The target is a bacterial phage-related protein. Its binding site centres on a helix bearing both greasy and charged side chains, flanked by the N-terminal strand and nearby loops.

Target sequence: MFIELPRPLYWEGSSKKDFQAFPLAVQKHLGMCLFIVQSGRRPAASKPWHGLGSGVFELVDDHRGNTFRAVYLVRIGNGVHVLHAFQKKSKSGISTPRPDIALITRRLKQVQARYGPHKRQS

Starting nanobody (VHH) sequence: QVQLVESGGGMVQPGGSLRLSCAASGFTFSDYYMSWVRRAPGKGPEWVSDIGDDGGRTYYADSVKGRFTISRDNAKNTLYLQMNSLKPEDTALYYCVKFSLTSNLQKLSWGQGTQVTVSS

Here is the predicted structure of the unmutated complex.
Amino acid sequence: MFIELPRPLYWEGSSKKDFQAFPLAVQKHLGMCLFIVQSGRRPAASKPWHGLGSGVFELVDDHRGNTFRAVYLVRIGNGVHVLHAFQKKSKSGISTPRPDIALITRRLKQVQARYGPHKRQS
Amino acid sequence: QVQLVESGGGMVQPGGSLRLSCAASGFTFSDYYMSWVRRAPGKGPEWVSDIGDDGGRTYYADSVKGRFTISRDNAKNTLYLQMNSLKPEDTALYYCVKFSLTSNLQKLSWGQGTQVTVSS
């Protein structure tokens, strides 16, 4: 008996294009992590994203002194939504830049509006 | 044609060790991420371990972490799973799985599996 394909992966806004601008090694690592998420597991590189509700996570890859992040949403609809992919250079300090936070928040609200405030997967 | 052939299973007592192998052919092995998946009798598949294309990154289910080690030899087109401190709950059919990162359909390729039986 075959197990069906993992949950679909949806890319919000320019997130796929931004992800594809990452170094190939980072794309391979975080792409594998996204596959693990699609299969219903939580990869070691995954951390909760606090402050936006219980379905938002980030994948983190430190590569050659730079930090690459892909922020995703689970537990709404039938898939995994990549909200934003971005690089945090070592010179930017330890906090996420405000424009990236604003973009993640905006895209989360857009996805929630598509499914309505009462839809969720348990 | 893509072929994945698992071997190295067998019967072993609790606390014992086995090393599983997966011989890969029909594709460029070093381009793909690989996984071990197991299916116990009457249960669905459990993802046991995953390894990146160059062997540098690995992932383990909590149930096997510290006991199992995934590895690969890209020169020999072979994936391995070293299983130590085996427990009865590790009894399952173990499959080698190929994962493509470039497919919009996210297709998986599986071997026939190799049986591991842990009993006293």

Both chains are numbered sequentially, without an antibody numbering scheme. All structures and shifts in binding here come from computation, not experiment. Each candidate makes two changes to the template, the best binder so far, beginning with the starting nanobody.

## Candidate 1

Q: What do F99→L and N104→W, both in CDR3, do?

A: Predicted affinity is higher, and this becomes the template. L99 keeps target M32 but loses F35, while W104 rests on target Q20 where asparagine only grazed K16. Binder Y59 and L101 also gain contacts, so neither change can take sole credit.

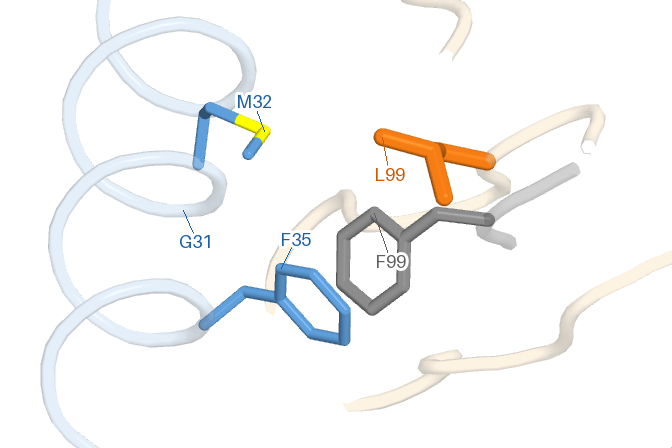
F99→L near target G31, M32 and F35, with the old side chain gray, the new one orange and target residues blue. Throughout, dashed lines are the polar contacts of just the one model drawn; the text follows the consensus of the predictions, so the two can differ.

## Candidate 2

Q: How do L108→A and S109→N, late in CDR3, fare?

A: They lower predicted affinity. L108 covered target I3 and F35, whereas both new residues merely brush target F2. The binder shifts, and its D50 loses a salt bridge to target R41. Alanine is probably too small for this greasy patch.

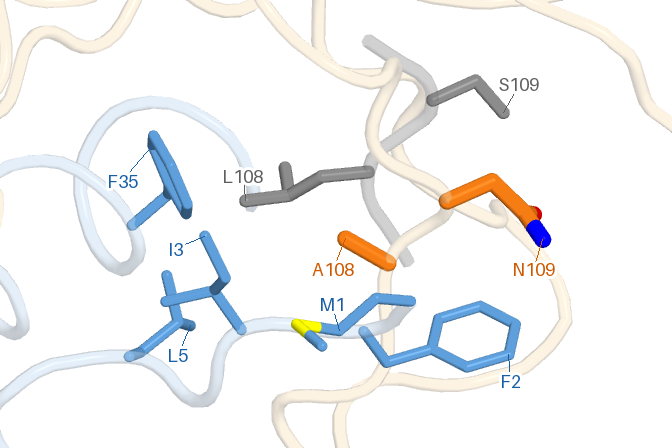
L108→A and S109→N beside target F2, I3, L5 and F35.

## Candidate 3

Q: What about R57→K in CDR2 with W104→L?

A: Modelled affinity is lower. Lysine still touches target H29, but lacks arginine's hydrogen bond to it and salt bridge to target D61: equal charge does not mean equal reach. L104 trades target Q20 for W11 and F19.

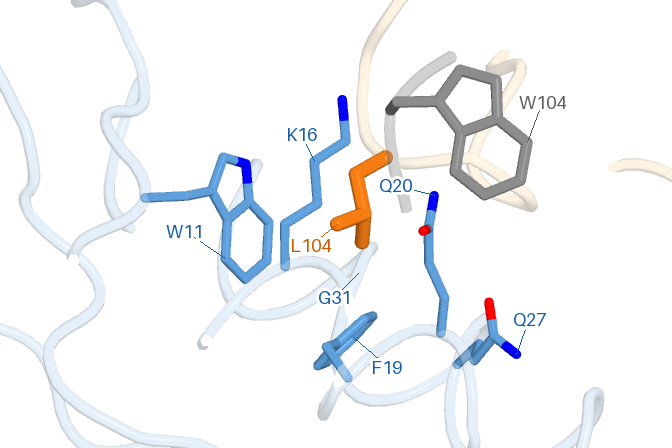
W104→L among target W11, K16, F19 and Q20.

## Candidate 4

Q: What follows from R57→T and L108→Y?

A: Lower predicted affinity. T57 makes no lasting contact, and binder Y59 also loses its hydrogen bond to target H29. Y108 lies against target L5, P6 and F35 but leaves I3, so either change could contribute.

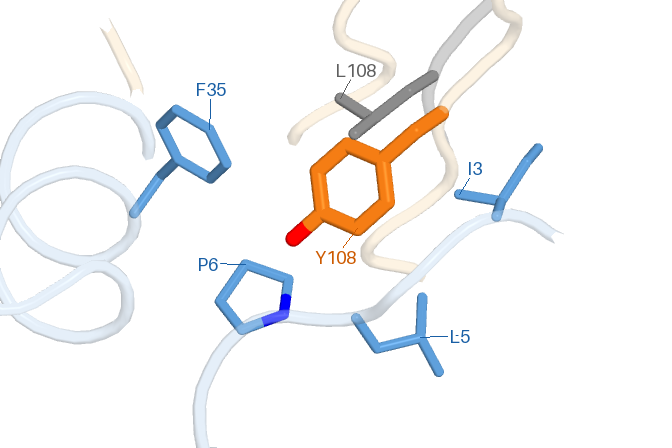
L108→Y near target I3, L5, P6 and F35.

## Candidate 5

Q: How does pairing R57→L with L99→W turn out?

A: Computed affinity is higher, and both changes enter the template. L57 exchanges arginine's polar bonds for packing against target K28, H29 and M32. W99 spans target M32 and F35 where leucine reached only M32, plausibly because a broad ring suits methionine and phenylalanine. The pose shifts, and binder Y33 hydrogen-bonds to the backbone of target K28.

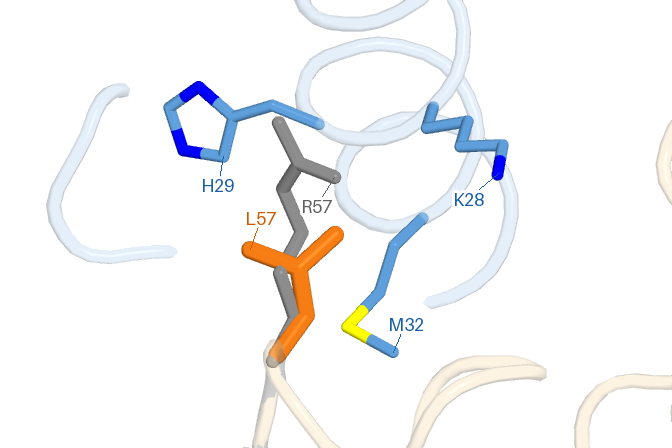
R57→L by target K28, H29 and M32, with the old binder laid onto the new pose.

## Candidate 6

Q: What happens with W99→I and W104→Y?

A: The prediction is lower affinity. I99 holds target F35 but not M32. W104, which in this template meets target Y10, W11 and K16, gives way to a smaller ring on L9 and F19. Binder Q106 and L108 both come off target F35.

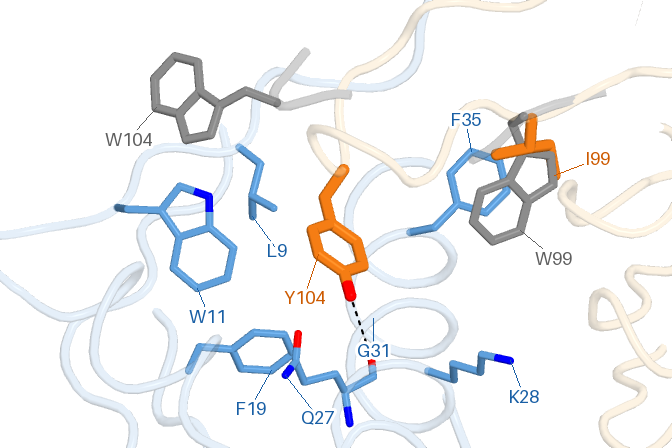
W104→Y and W99→I near target L9, W11, F19 and F35, with the old binder laid onto the new pose.

## Candidate 7

Q: And Y59→M in CDR2 with W99→M?

A: Predicted affinity is far lower. M59 retains target I36 but loses P43, and M99 retains target F35 but loses M32. Flexible chains seem to cover less surface here than the rings they replace.

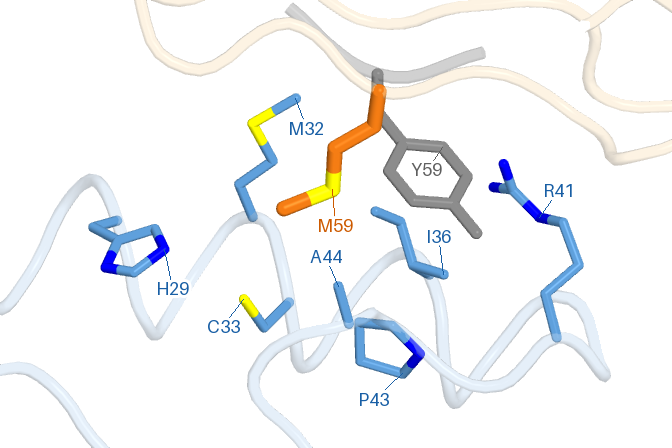
Y59→M near target M32, I36 and P43.

## Candidate 8

Q: Where do Y33→F in CDR1 and W99→V lead?

A: To lower expected affinity. F33 sits against target K28 and M32, but has no hydroxyl to bond with the K28 backbone. The short V99 touches target F35 alone, giving up M32.

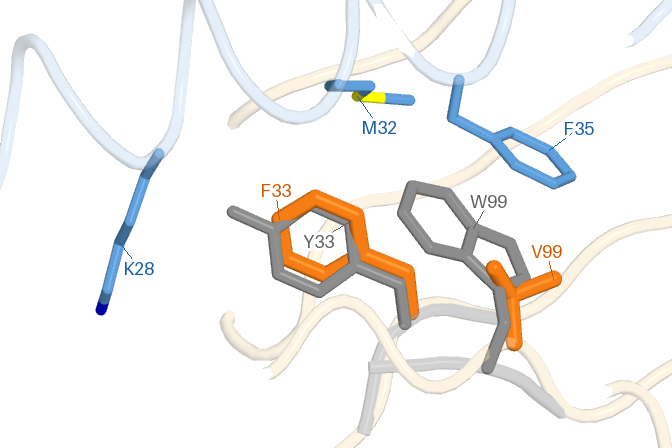
Y33→F and W99→V facing target K28, M32 and F35.

## Candidate 9

Q: What is the effect of W99→T and W104→N?

A: Affinity is predicted to be lower. T99 loses target M32, and N104 only skims target L9 and W11. Both small polar residues probably bury less greasy surface than tryptophan.

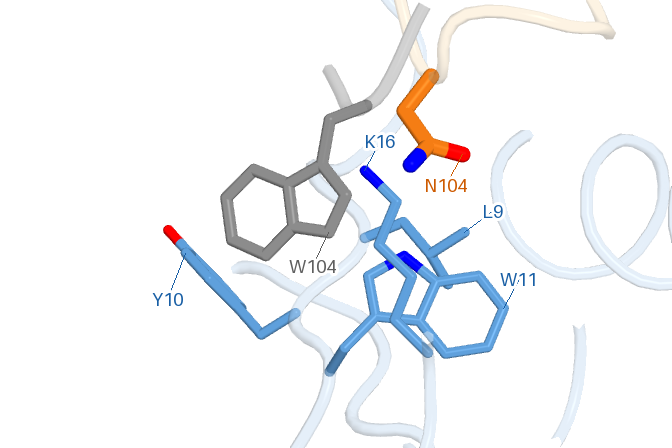
W104→N beside target L9, Y10, W11 and K16.

## Candidate 10

Q: How do L57→R and, in CDR3, L101→P compare with the template?

A: Predicted affinity comes out higher, making this the new template. R57 recovers its hydrogen bond to target H29, and P101 touches target K28 and G31 as leucine did. Binder Q106 gains a backbone hydrogen bond with target L5, though binder Y33 loses its bond to K28. Proline may stiffen the loop helpfully, but its effect cannot be separated from arginine's.

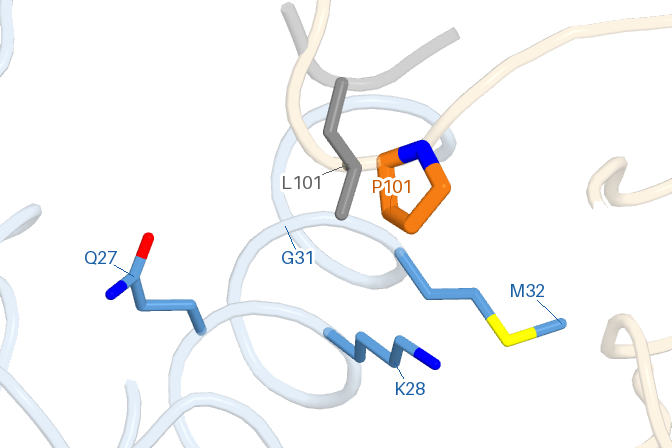
L101→P against target Q27, K28, G31 and M32.

## Candidate 11

Q: What comes of I51→F in CDR2 with P101→Q?

A: Much lower predicted affinity. I51 hardly reached target M32, while P101 sat on target K28 and G31. The candidate cannot be placed reliably, so contacts do not explain the drop.

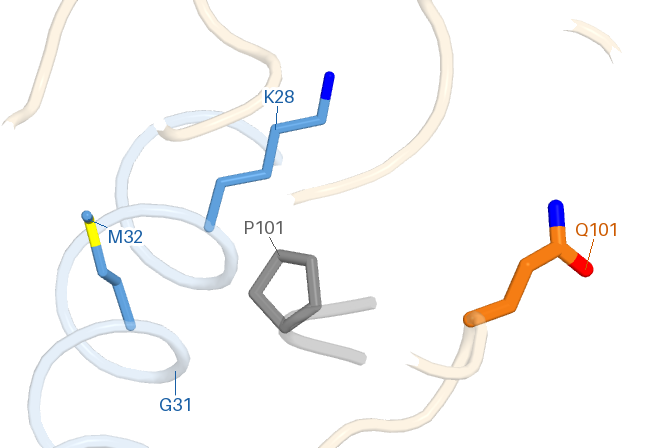
P101→Q near target K28, G31 and M32, with the candidate laid onto the template's pose.

## Candidate 12

Q: What do L105→I and L108→H in CDR3 bring?

A: Computed affinity is far lower. L105 only grazed target L5, but L108 covered target L5 and F35 and paired its backbone with I3. Polar histidine may suit that patch poorly, though with no dependable pose this remains a guess.

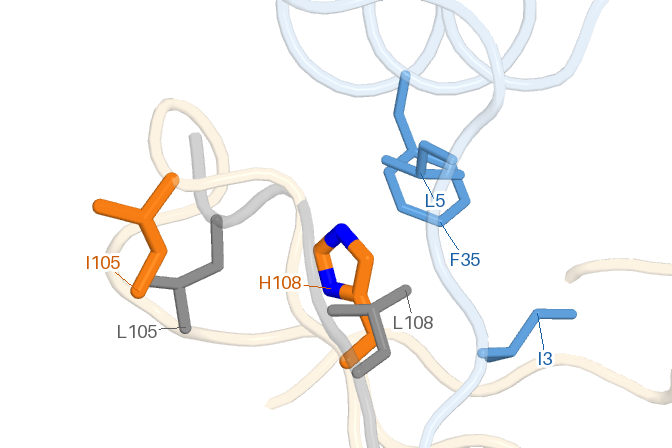
L108→H and L105→I near target I3, L5 and F35, with the candidate laid onto the template's pose.

## Candidate 13

Q: How does Y33→F do alongside W104→N?

A: The pair lowers modelled affinity. W104 now nestles among target L9, W11, K16 and F19, and asparagine holds none of them. F33 adds contact with target K28, but binder Q106 loses its backbone bond to target L5.

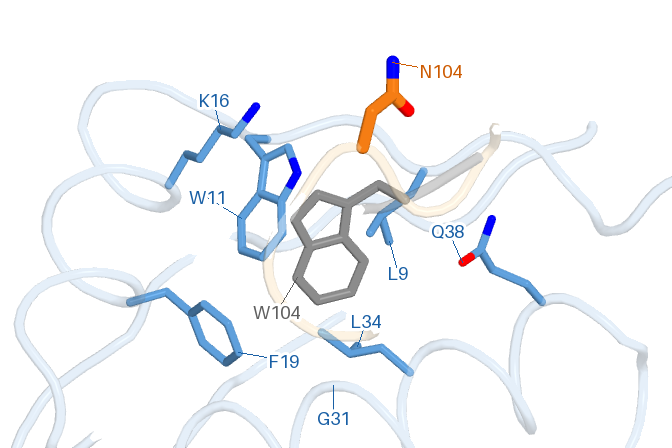
W104→N among target L9, W11, K16 and F19.

## Candidate 14

Q: What if Y33→F comes with W99→G?

A: Predicted affinity is lower. Glycine has no side chain to lay on target M32 and F35, and binder P101 leaves target G31. F33 picks up target F35, apparently without making up the difference.

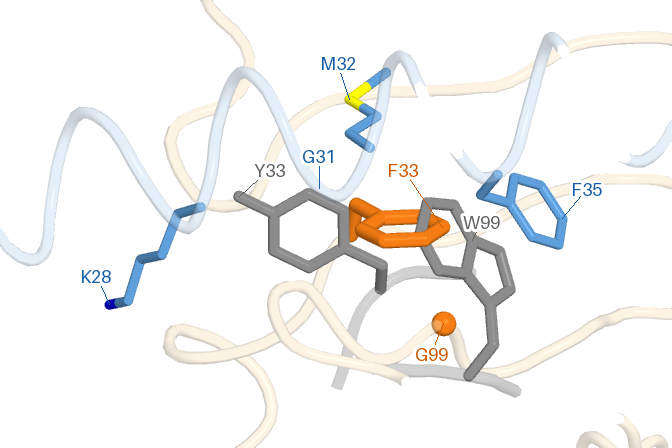
Y33→F and W99→G by target K28, G31, M32 and F35.

## Candidate 15

Q: What results from W99→I with W104→N?

A: Expected affinity is much lower. I99 loses target M32, and N104 makes only glancing contacts. The binder shifts, its W47 leaving target I3 and L5 and its D50 losing the salt bridge to R41. The two tryptophans may together steady the pose.

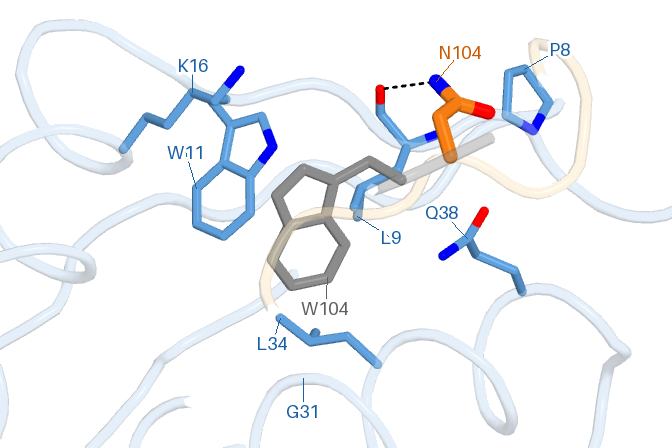
W104→N near target P8, L9, W11 and Q38.

## Candidate 16

Q: How do D53→V in CDR2 and W99→M perform?

A: They give far lower predicted affinity. Valine cannot form D53's salt bridge with target K28, and methionine replaces the ring that spanned target M32 and F35. No trustworthy pose emerges, so the new contacts are unknown.

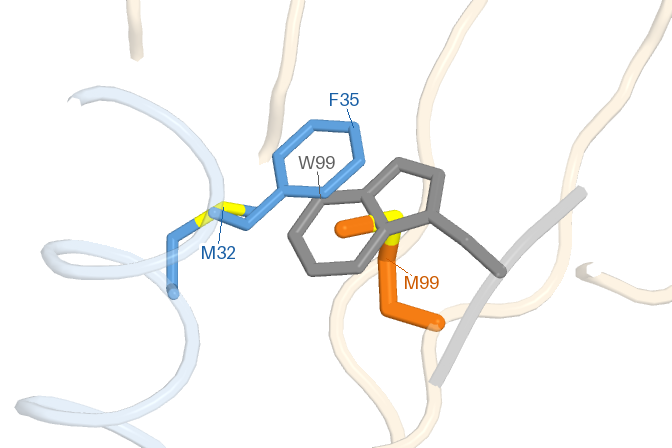
W99→M beside target M32 and F35.

## What the target wants

Candidate 10 is the best overall, with far higher predicted affinity than the start. It differs by F99→W, L101→P and N104→W, position 57 having returned to arginine.

Final sequence: QVQLVESGGGMVQPGGSLRLSCAASGFTFSDYYMSWVRRAPGKGPEWVSDIGDDGGRTYYADSVKGRFTISRDNAKNTLYLQMNSLKPEDTALYYCVKWSPTSWLQKLSWGQGTQVTVSS

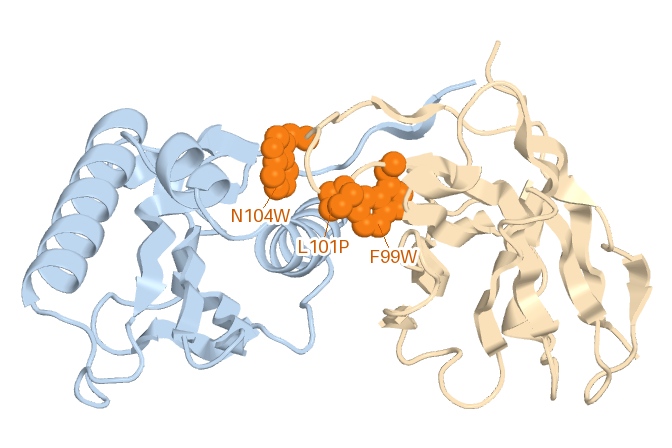
The final complex, with the target pale blue, the binder pale orange and side chains that differ from the start as orange spheres.

The predictions favor broad hydrophobic cover: binder W99 across target M32 and F35, W104 among target L9, W11, K16 and F19, and L108 on target L5 and F35. Compact P101 fits against the helix, while the backbones of binder Q106, L108 and W110 pair with the target's N-terminal stretch. Around this core, the favored design sets aromatic Y59 on target I36, acidic D50 and D53 opposite target R41 and K28, and R57 on target H29, where leucine can also pack.

Because changes came in pairs, each single-position preference is an inference. With that caution, the predictions argue against shrinking either tryptophan at 99 or 104, putting alanine, tyrosine or histidine at 108, placing glutamine at 101, or removing the ring at 59 or the charge at 53.